The target was the importin N-terminal domain of Exportin-1 from Saccharomyces cerevisiae: AQEILTKFQDNPDAWQKADQILQFSTNPQSKFIALSILDKLITRKWKLLPNDHRIGIRNFVVGMIIS

The starting design was a 94-residue minibinder: SLALTRAVDSFVEEVDTAEVGIKDSIENSDSEDVVEFAKITYAVGEAAKMVAKKAKASGGEKKKVQAFNFAVKIFNFIHKKYVRLVEEHKAANQ

Predicted complex (target, then binder):
């Protein structure tokens, strides 16, 4: 699982996987991994993301706070 | 607890202050990237205030205080990215 998540951190579609991990995980370490993926996506790729991915990121971050 | 009340009230004020600039970006920025990220930052700030207020209302229930501390970290992270994006856009227009 950690090896797969590490490879996902280098993949442009990784934010969708981070959202799934957060929705199904109660493990605080999974939340930190998801934040690392999100940080890289926002910093490196924000201008390239289509609007539906940007909405997905919003829902993901709000979900982390609310859950 | 008085310390929790002060921390929550201070954070809510911090977010409300930050939202002035965030709303200005949503309404007035000519950059779609800035507008869309400002919308995210605004939604995160509203959610973070809700979590903070629930922690205060609970009288400091441990899990709710932990959620408040996490919400503060997430808001600060997102708001910092928003500020950077606004600054980069302003620099690009000069």
């Amino acid at each position: 699982a950690q090896e797969i998540l590490t490879k996902f951190q280098d993949n442009p579609d990784a934010w969708q996987k981070a959202d799934q991990i957060l929705q199904f995980s109660t493990n605080p370490q999974s939340k930190f991994i998801a934040l690392s993926i999100l940080d890289k996506l926002i910093t490196r790729k924000w201008k390239l993301l289509p609007n539906d991915h940007r909405i997905g990121i919003r829902n993901f971050v709000v979900g982390m706070i609310i859950s | 607890s008085l310390a929790l009340t002060r921390a929550v009230d201070s954070f809510v004020e911090e977010v409300d202050t930050a939202e002035v600039g965030i709303k200005d970006s949503i309404e007035n920025s000519d950059s779609e990237d800035v507008v869309e990220f400002a919308k995210i930052t605004y939604a995160v700030g509203e959610a973070a205030k809700m979590v903070a207020k629930k922690a205060k209302a609970s009288g400091g229930e441990k899990k709710k205080v932990q959620a408040f501390n996490f919400a503060v970290k997430i808001f600060n992270f997102i708001h910092k990215k928003y500020v950077r994006l606004v600054e980069e856009h302003k620099a690009a227009n000069q």

The site lay on target helices. It offered nonpolar side chains, including F32, L35, I42, W46, V61 and I65, alongside the acidic D39 and the basic K47, R54 and R58. All structures and binding effects described here were computed, and none was measured at the bench. Each mutant of the binder was compared with the baseline, the best design up to that point.

## Mutant 1

The starting design had no reliable pose on the target, so its contacts were unknown. It received D to V at position 33, E to T at position 36 and F to Y at position 70. By the model, the mutant was no more likely to bind. Its pose remained uncertain, and the baseline stood.

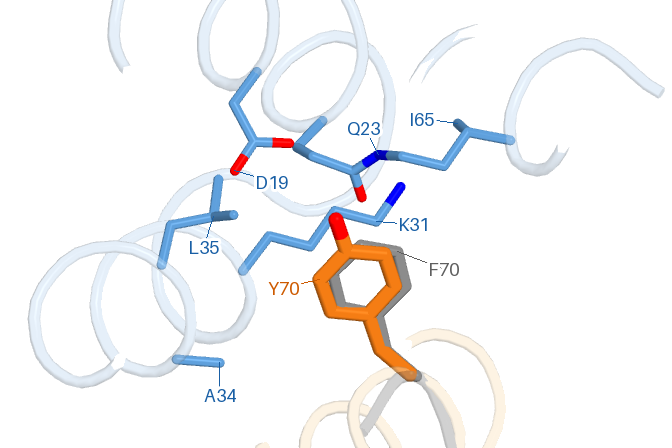
F to Y at position 70 (old side chain gray, new orange) with target K31, L35 and I65 (blue), the old binder overlaid on the new pose. The close-ups each come from a single predicted structure, whose polar contacts are dashed; the description keeps to bonds found in a majority of the models.

## Mutant 2

The same baseline received D to Y at position 33, F to V at position 37 and A to M at position 43, all in helix 2. Predicted binding stayed just as poor. No dependable interface emerged, and the mutations were dropped.

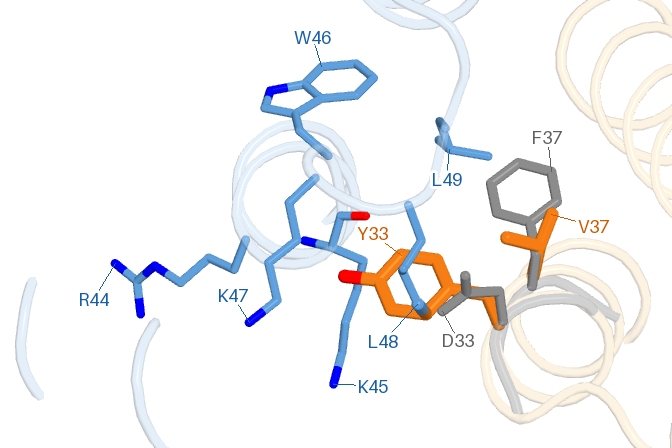
D to Y at position 33 and F to V at position 37, overlaid on the new pose with target K45, W46 and K47.

## Mutant 3

D to W at position 33 and V to M at position 44 in helix 2 accompanied K to L at position 81 in helix 3. This mutant was expected to bind as poorly as the start. The added hydrophobic surface did not settle the pose, and nothing was kept.

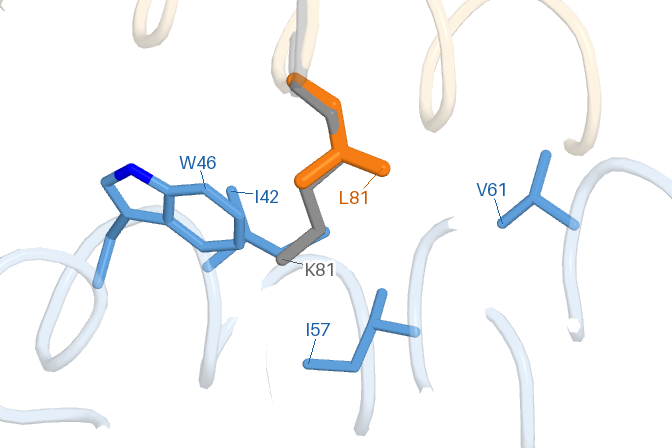
K to L at position 81, overlaid on the new pose with target I42, W46, I57 and V61.

## Mutant 4

The start next received E to D at position 36, I to F at position 40 and K to R at position 81. Together these were predicted to stabilize the complex, and the mutant became the baseline.

In the now defined pose, binder D36 formed a salt bridge with target R54, F40 lay against target W46, R58 and V61, and R81 grazed target I42 and T43. A charge pair beside a nonpolar contact may have anchored helix 2, though no single mutation could be credited.

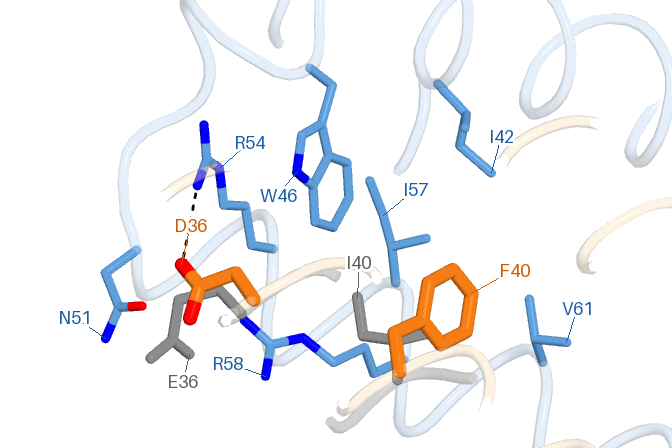
I to F at position 40 and E to D at position 36, with target W46, R54, R58 and V61.

## Mutant 5

F to Q at position 40 replaced the ring facing target W46, R58 and V61. V to H at position 51 altered a contact with target I65, and I to L at position 78 a marginal one with target I42. The mutant was expected to be a weaker binder and was discarded. Its pose became uncertain, plausibly because polar groups are costly to bury against nonpolar surface.

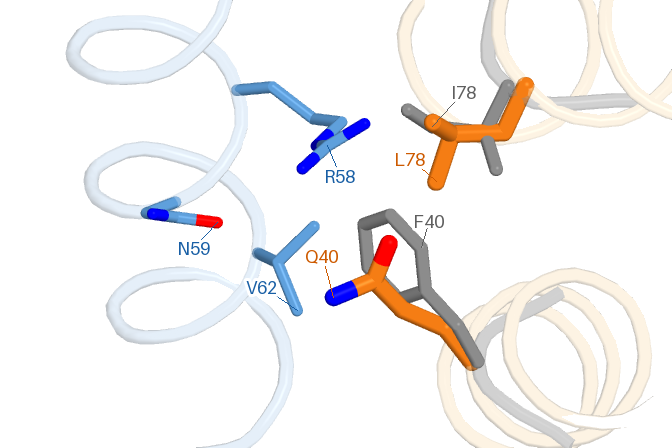
F to Q at position 40 and I to L at position 78, overlaid on the new pose with target R58, N59 and V62.

## Mutant 6

E to Q at position 32 changed a residue with no lasting contact, and F to M at position 77 one resting on target D39. Predicted binding hardly moved, so the baseline stayed. Binder Q32 remained free, M77 still met target D39, and A47 gained contact with target I65. Methionine apparently could stand in for the ring.

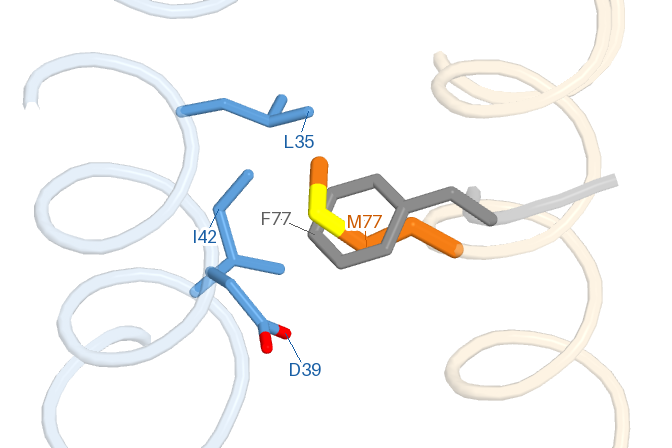
F to M at position 77, with target L35, D39 and I42.

## Mutant 7

F to W at position 37 enlarged a ring lying on target I42 and W46. It came with A to I at position 43, which had brushed target V62, and R to K at position 81, which had brushed target I42 and T43. The model made this mutant less likely to bind, and it was set aside. No clear pose survived to explain why, although crowding along helix 2 was possible.

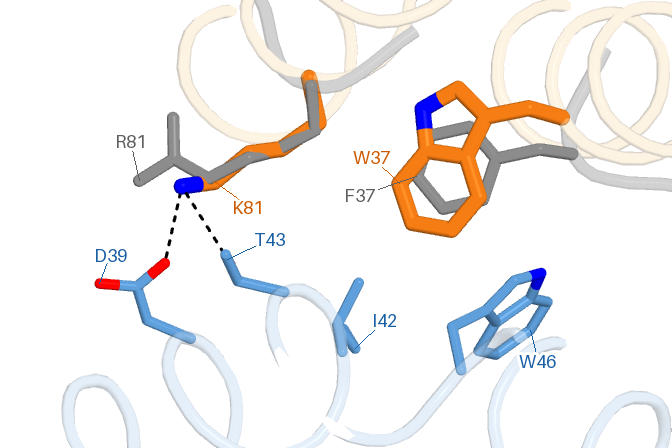
F to W at position 37 and R to K at position 81, with target D39, I42, T43 and W46.

## Mutant 8

K to R at position 53 changed a residue without a steady partner, while R to H at position 81 changed one only skimming target I42 and T43. The pair was predicted to stabilize the complex and was carried forward.

Binder R53 still had no partner, but H81 hydrogen-bonded to target D39 and settled against target I42 and T43. A compact ring with polar nitrogens suits such mixed surface, making histidine the likelier contributor, though it was not tested alone.

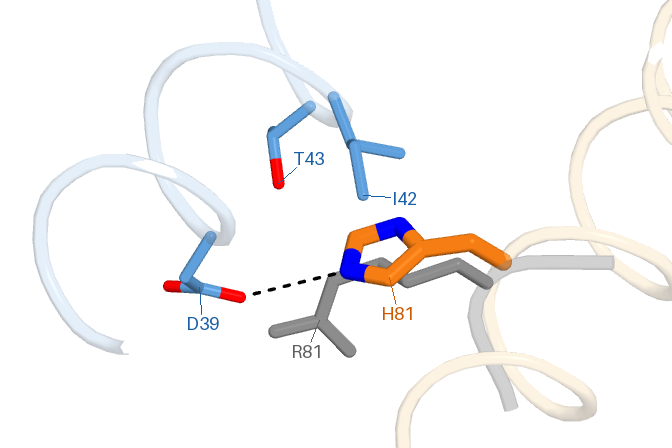
R to H at position 81, with target D39, I42 and T43.

## Mutant 9

F to M at position 37 was paired with F to W at position 40. The former ring had touched target I42 and W46, the latter target W46, I57, R58 and V61. A far weaker binder was predicted, and the baseline held. The pose was no longer reliable, and this mutant alone could not show which change was responsible.

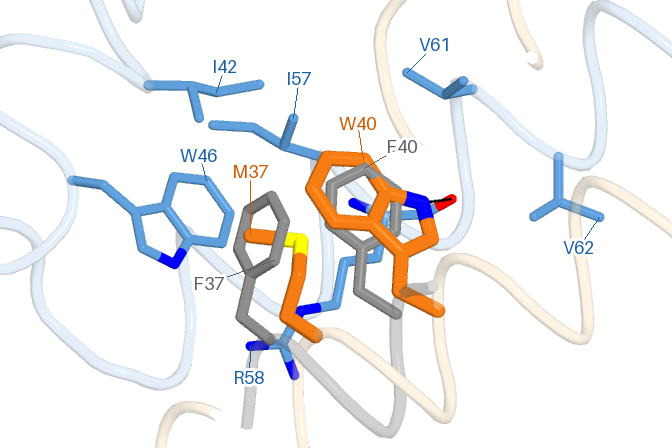
F to W at position 40 and F to M at position 37, with target I42, W46, R58 and V61.

## Mutant 10

F to M at position 37 was then made alone, replacing the ring on target I42 and W46. This mutant was expected to be a far stronger binder and became the baseline.

Binder M37 kept only the contact with target W46, but its neighbors gained. D33 made a backbone hydrogen bond to target W46, D36 pressed against target R54, and A43 met target R58. Flexible methionine may have let helix 2 seat more closely. The comparison also traced the loss in mutant 9 to tryptophan at position 40, which was probably too bulky.

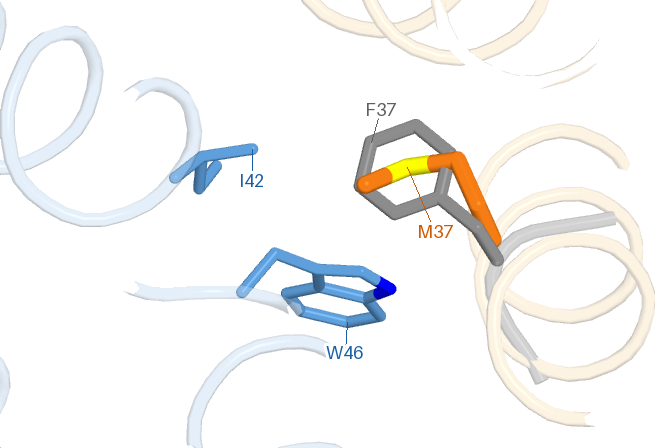
F to M at position 37, with target I42 and W46.

## Mutant 11

K to E at position 39 reversed a charge in slight contact with target R58. A to M at position 48 and A to F at position 71 enlarged residues that just reached target I65. The set was predicted to destabilize the complex and was not kept.

Binder E39 nevertheless formed a salt bridge with target R58, M48 met target I65, and F71 covered target M64 and I65. Among other shifts, binder D33, F70 and I74 lost their packing against target K47, M64 and I65, respectively. The new bulk may have displaced better contacts than it supplied.

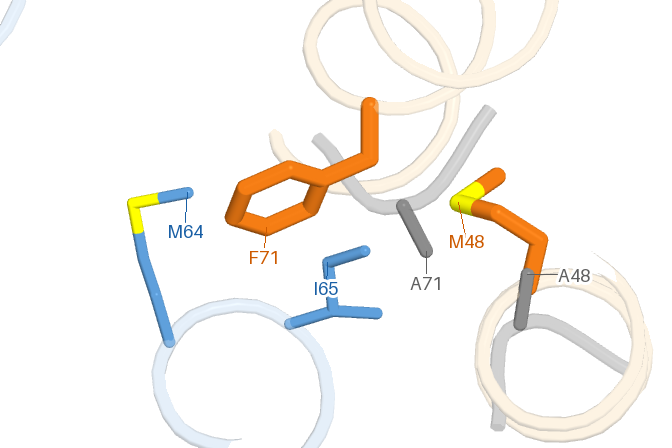
A to F at position 71 and A to M at position 48, with target M64 and I65.

## Mutant 12

E to Q at position 32 neutralized a residue grazing target N51 and R54. F to I at position 40 removed the ring on target W46, I57, R58 and V61, and I to A at position 74 shortened a side chain on target L35 and I65. By the model, the mutant was more likely to bind, and all three were kept.

Binder Q32 still grazed target R54, I40 retained target W46 and R58, and A74 kept both partners. Binder D33, V44 and F70 gained packing against target W46, V61 and F32, respectively. Smaller side chains perhaps let both helices fit more snugly. The return of isoleucine also cautioned against crediting phenylalanine for mutant 4.

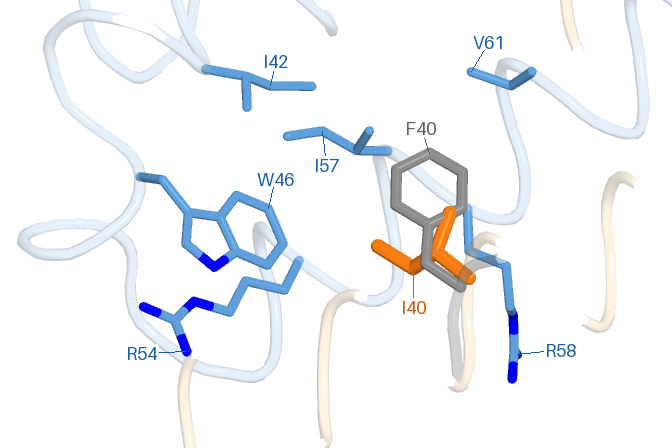
F to I at position 40, with target W46, I57, R58 and V61.

## Mutant 13

A to L at position 43, A to F at position 47 and K to V at position 73 changed residues touching target R58, I65 and F32, respectively. Expected binding was about the same, and the baseline remained. Binder L43 added target V62, F47 shifted to target V62 and I66, and V73 kept target F32, while A74 lost target L35. Gains and losses seemingly balanced.

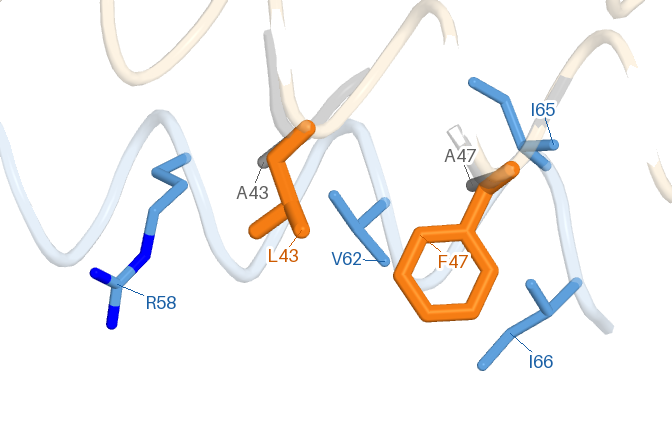
A to F at position 47 and A to L at position 43, with target R58, V62, I65 and I66.

## Mutant 14

K to Y at position 73 altered a contact with target F32, while K to L at position 64 and H to Y at position 79 changed residues without stable partners. The predicted stability of the complex was essentially unchanged, and none was retained. Binder Y73 reached both F32 and L35 of the target, but A74 lost the latter, suggesting an even trade. The other two stayed unengaged.

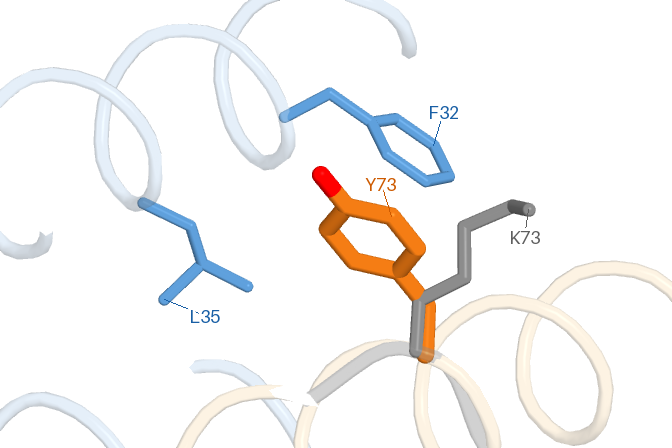
K to Y at position 73, with target F32 and L35.

## Mutant 15

L to I at position 85 reshaped a side chain lying against target W46. The model found binding about equally likely, so leucine stayed. Isoleucine preserved that contact despite shifts elsewhere, including loss of the salt bridge from binder E88 to target K47. Either aliphatic shape apparently suited the indole ring.

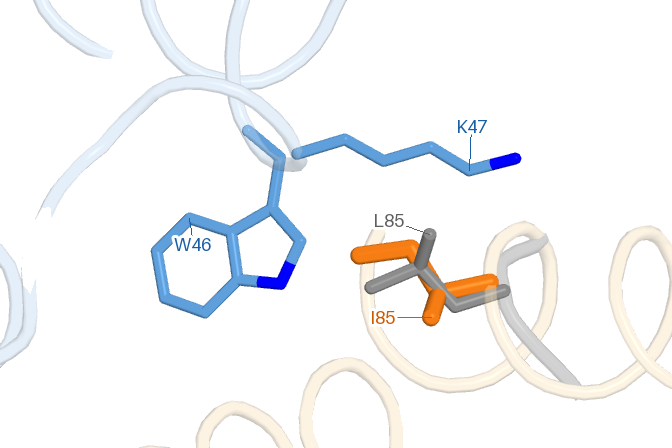
L to I at position 85, with target W46 and K47.

## Mutant 16

D to N at position 33 and K to N at position 80 neutralized the salt-bridge partners of target R54 and D39. F to V at position 77 replaced a ring spanning target L35, L38, D39 and I42. Little change in binding was predicted, and the baseline was retained.

Binder N33 hydrogen-bonded to target R54 and kept the backbone bond to target W46. V77 held target L35 and D39, while N80 disengaged. New packing elsewhere may have compensated, or the two salt bridges contributed little.

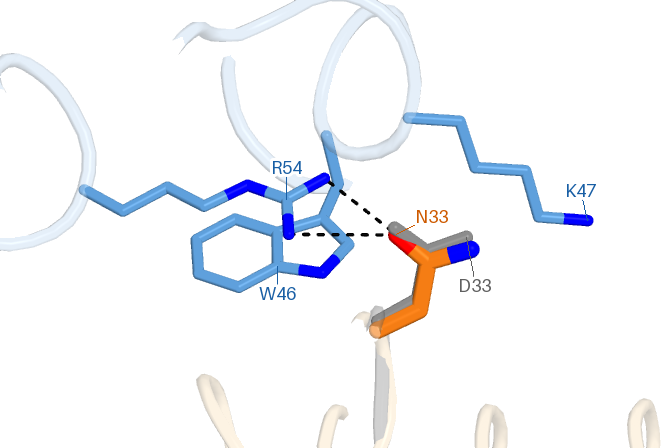
D to N at position 33, with target W46, K47 and R54.

## Mutant 17

F to R at position 77 replaced the same broad ring contact. It came with I to Y at position 78, which had skimmed target I42, and L to D at position 85, which had rested on target W46. The combination was predicted to destabilize the complex severely and was rejected. No trustworthy pose remained. Placing charges against largely nonpolar surface was a likely cause, though the larger tyrosine could have contributed.

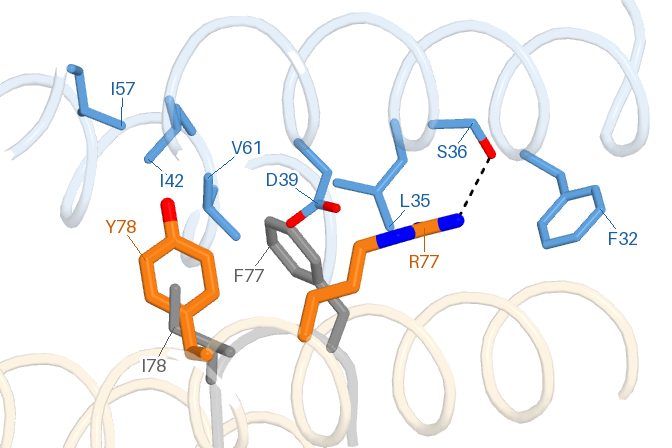
F to R at position 77 and I to Y at position 78, overlaid on the new pose with target L35, D39 and I42.

## What the target favored

The best design was mutant 12, predicted to bind far more strongly than the start: SLALTRAVDSFVEEVDTAEVGIKDSIENSDSQDVVDMAKITYAVGEAAKMVARKAKASGGEKKKVQAFNFAVKAFNFIHKHYVRLVEEHKAANQ

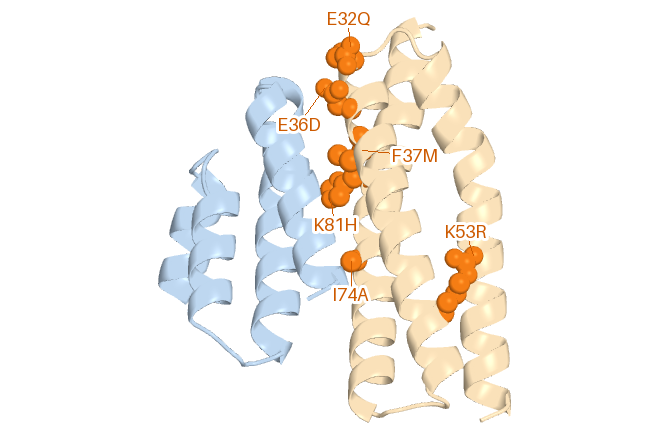
The final complex, target pale blue and binder pale orange, with side chains that differ from the start as orange spheres.

This binder differed from the start by Q32, D36, M37, R53, A74 and H81. On helix 2, the predictions favored moderately sized nonpolar residues around target W46, with methionine at position 37 best supported and isoleucine at 40 beside it. Aspartates at 33 and 36 paired with target R54, although asparagine was tolerated at 33. Binder V44, A47 and V51 covered target I65.

On helix 3, they favored F70, a small A74 and a nonpolar residue at 77 around target L35, histidine at 81 against target D39, I42 and T43, and leucine or isoleucine at 85 against target W46.

The clearest thing to avoid was tryptophan at binder position 40. Combined mutations also argued, less directly, against tryptophan at 37, polar residues at 40 and 51, bulk at 48 and 71, and charges at 77 and 85.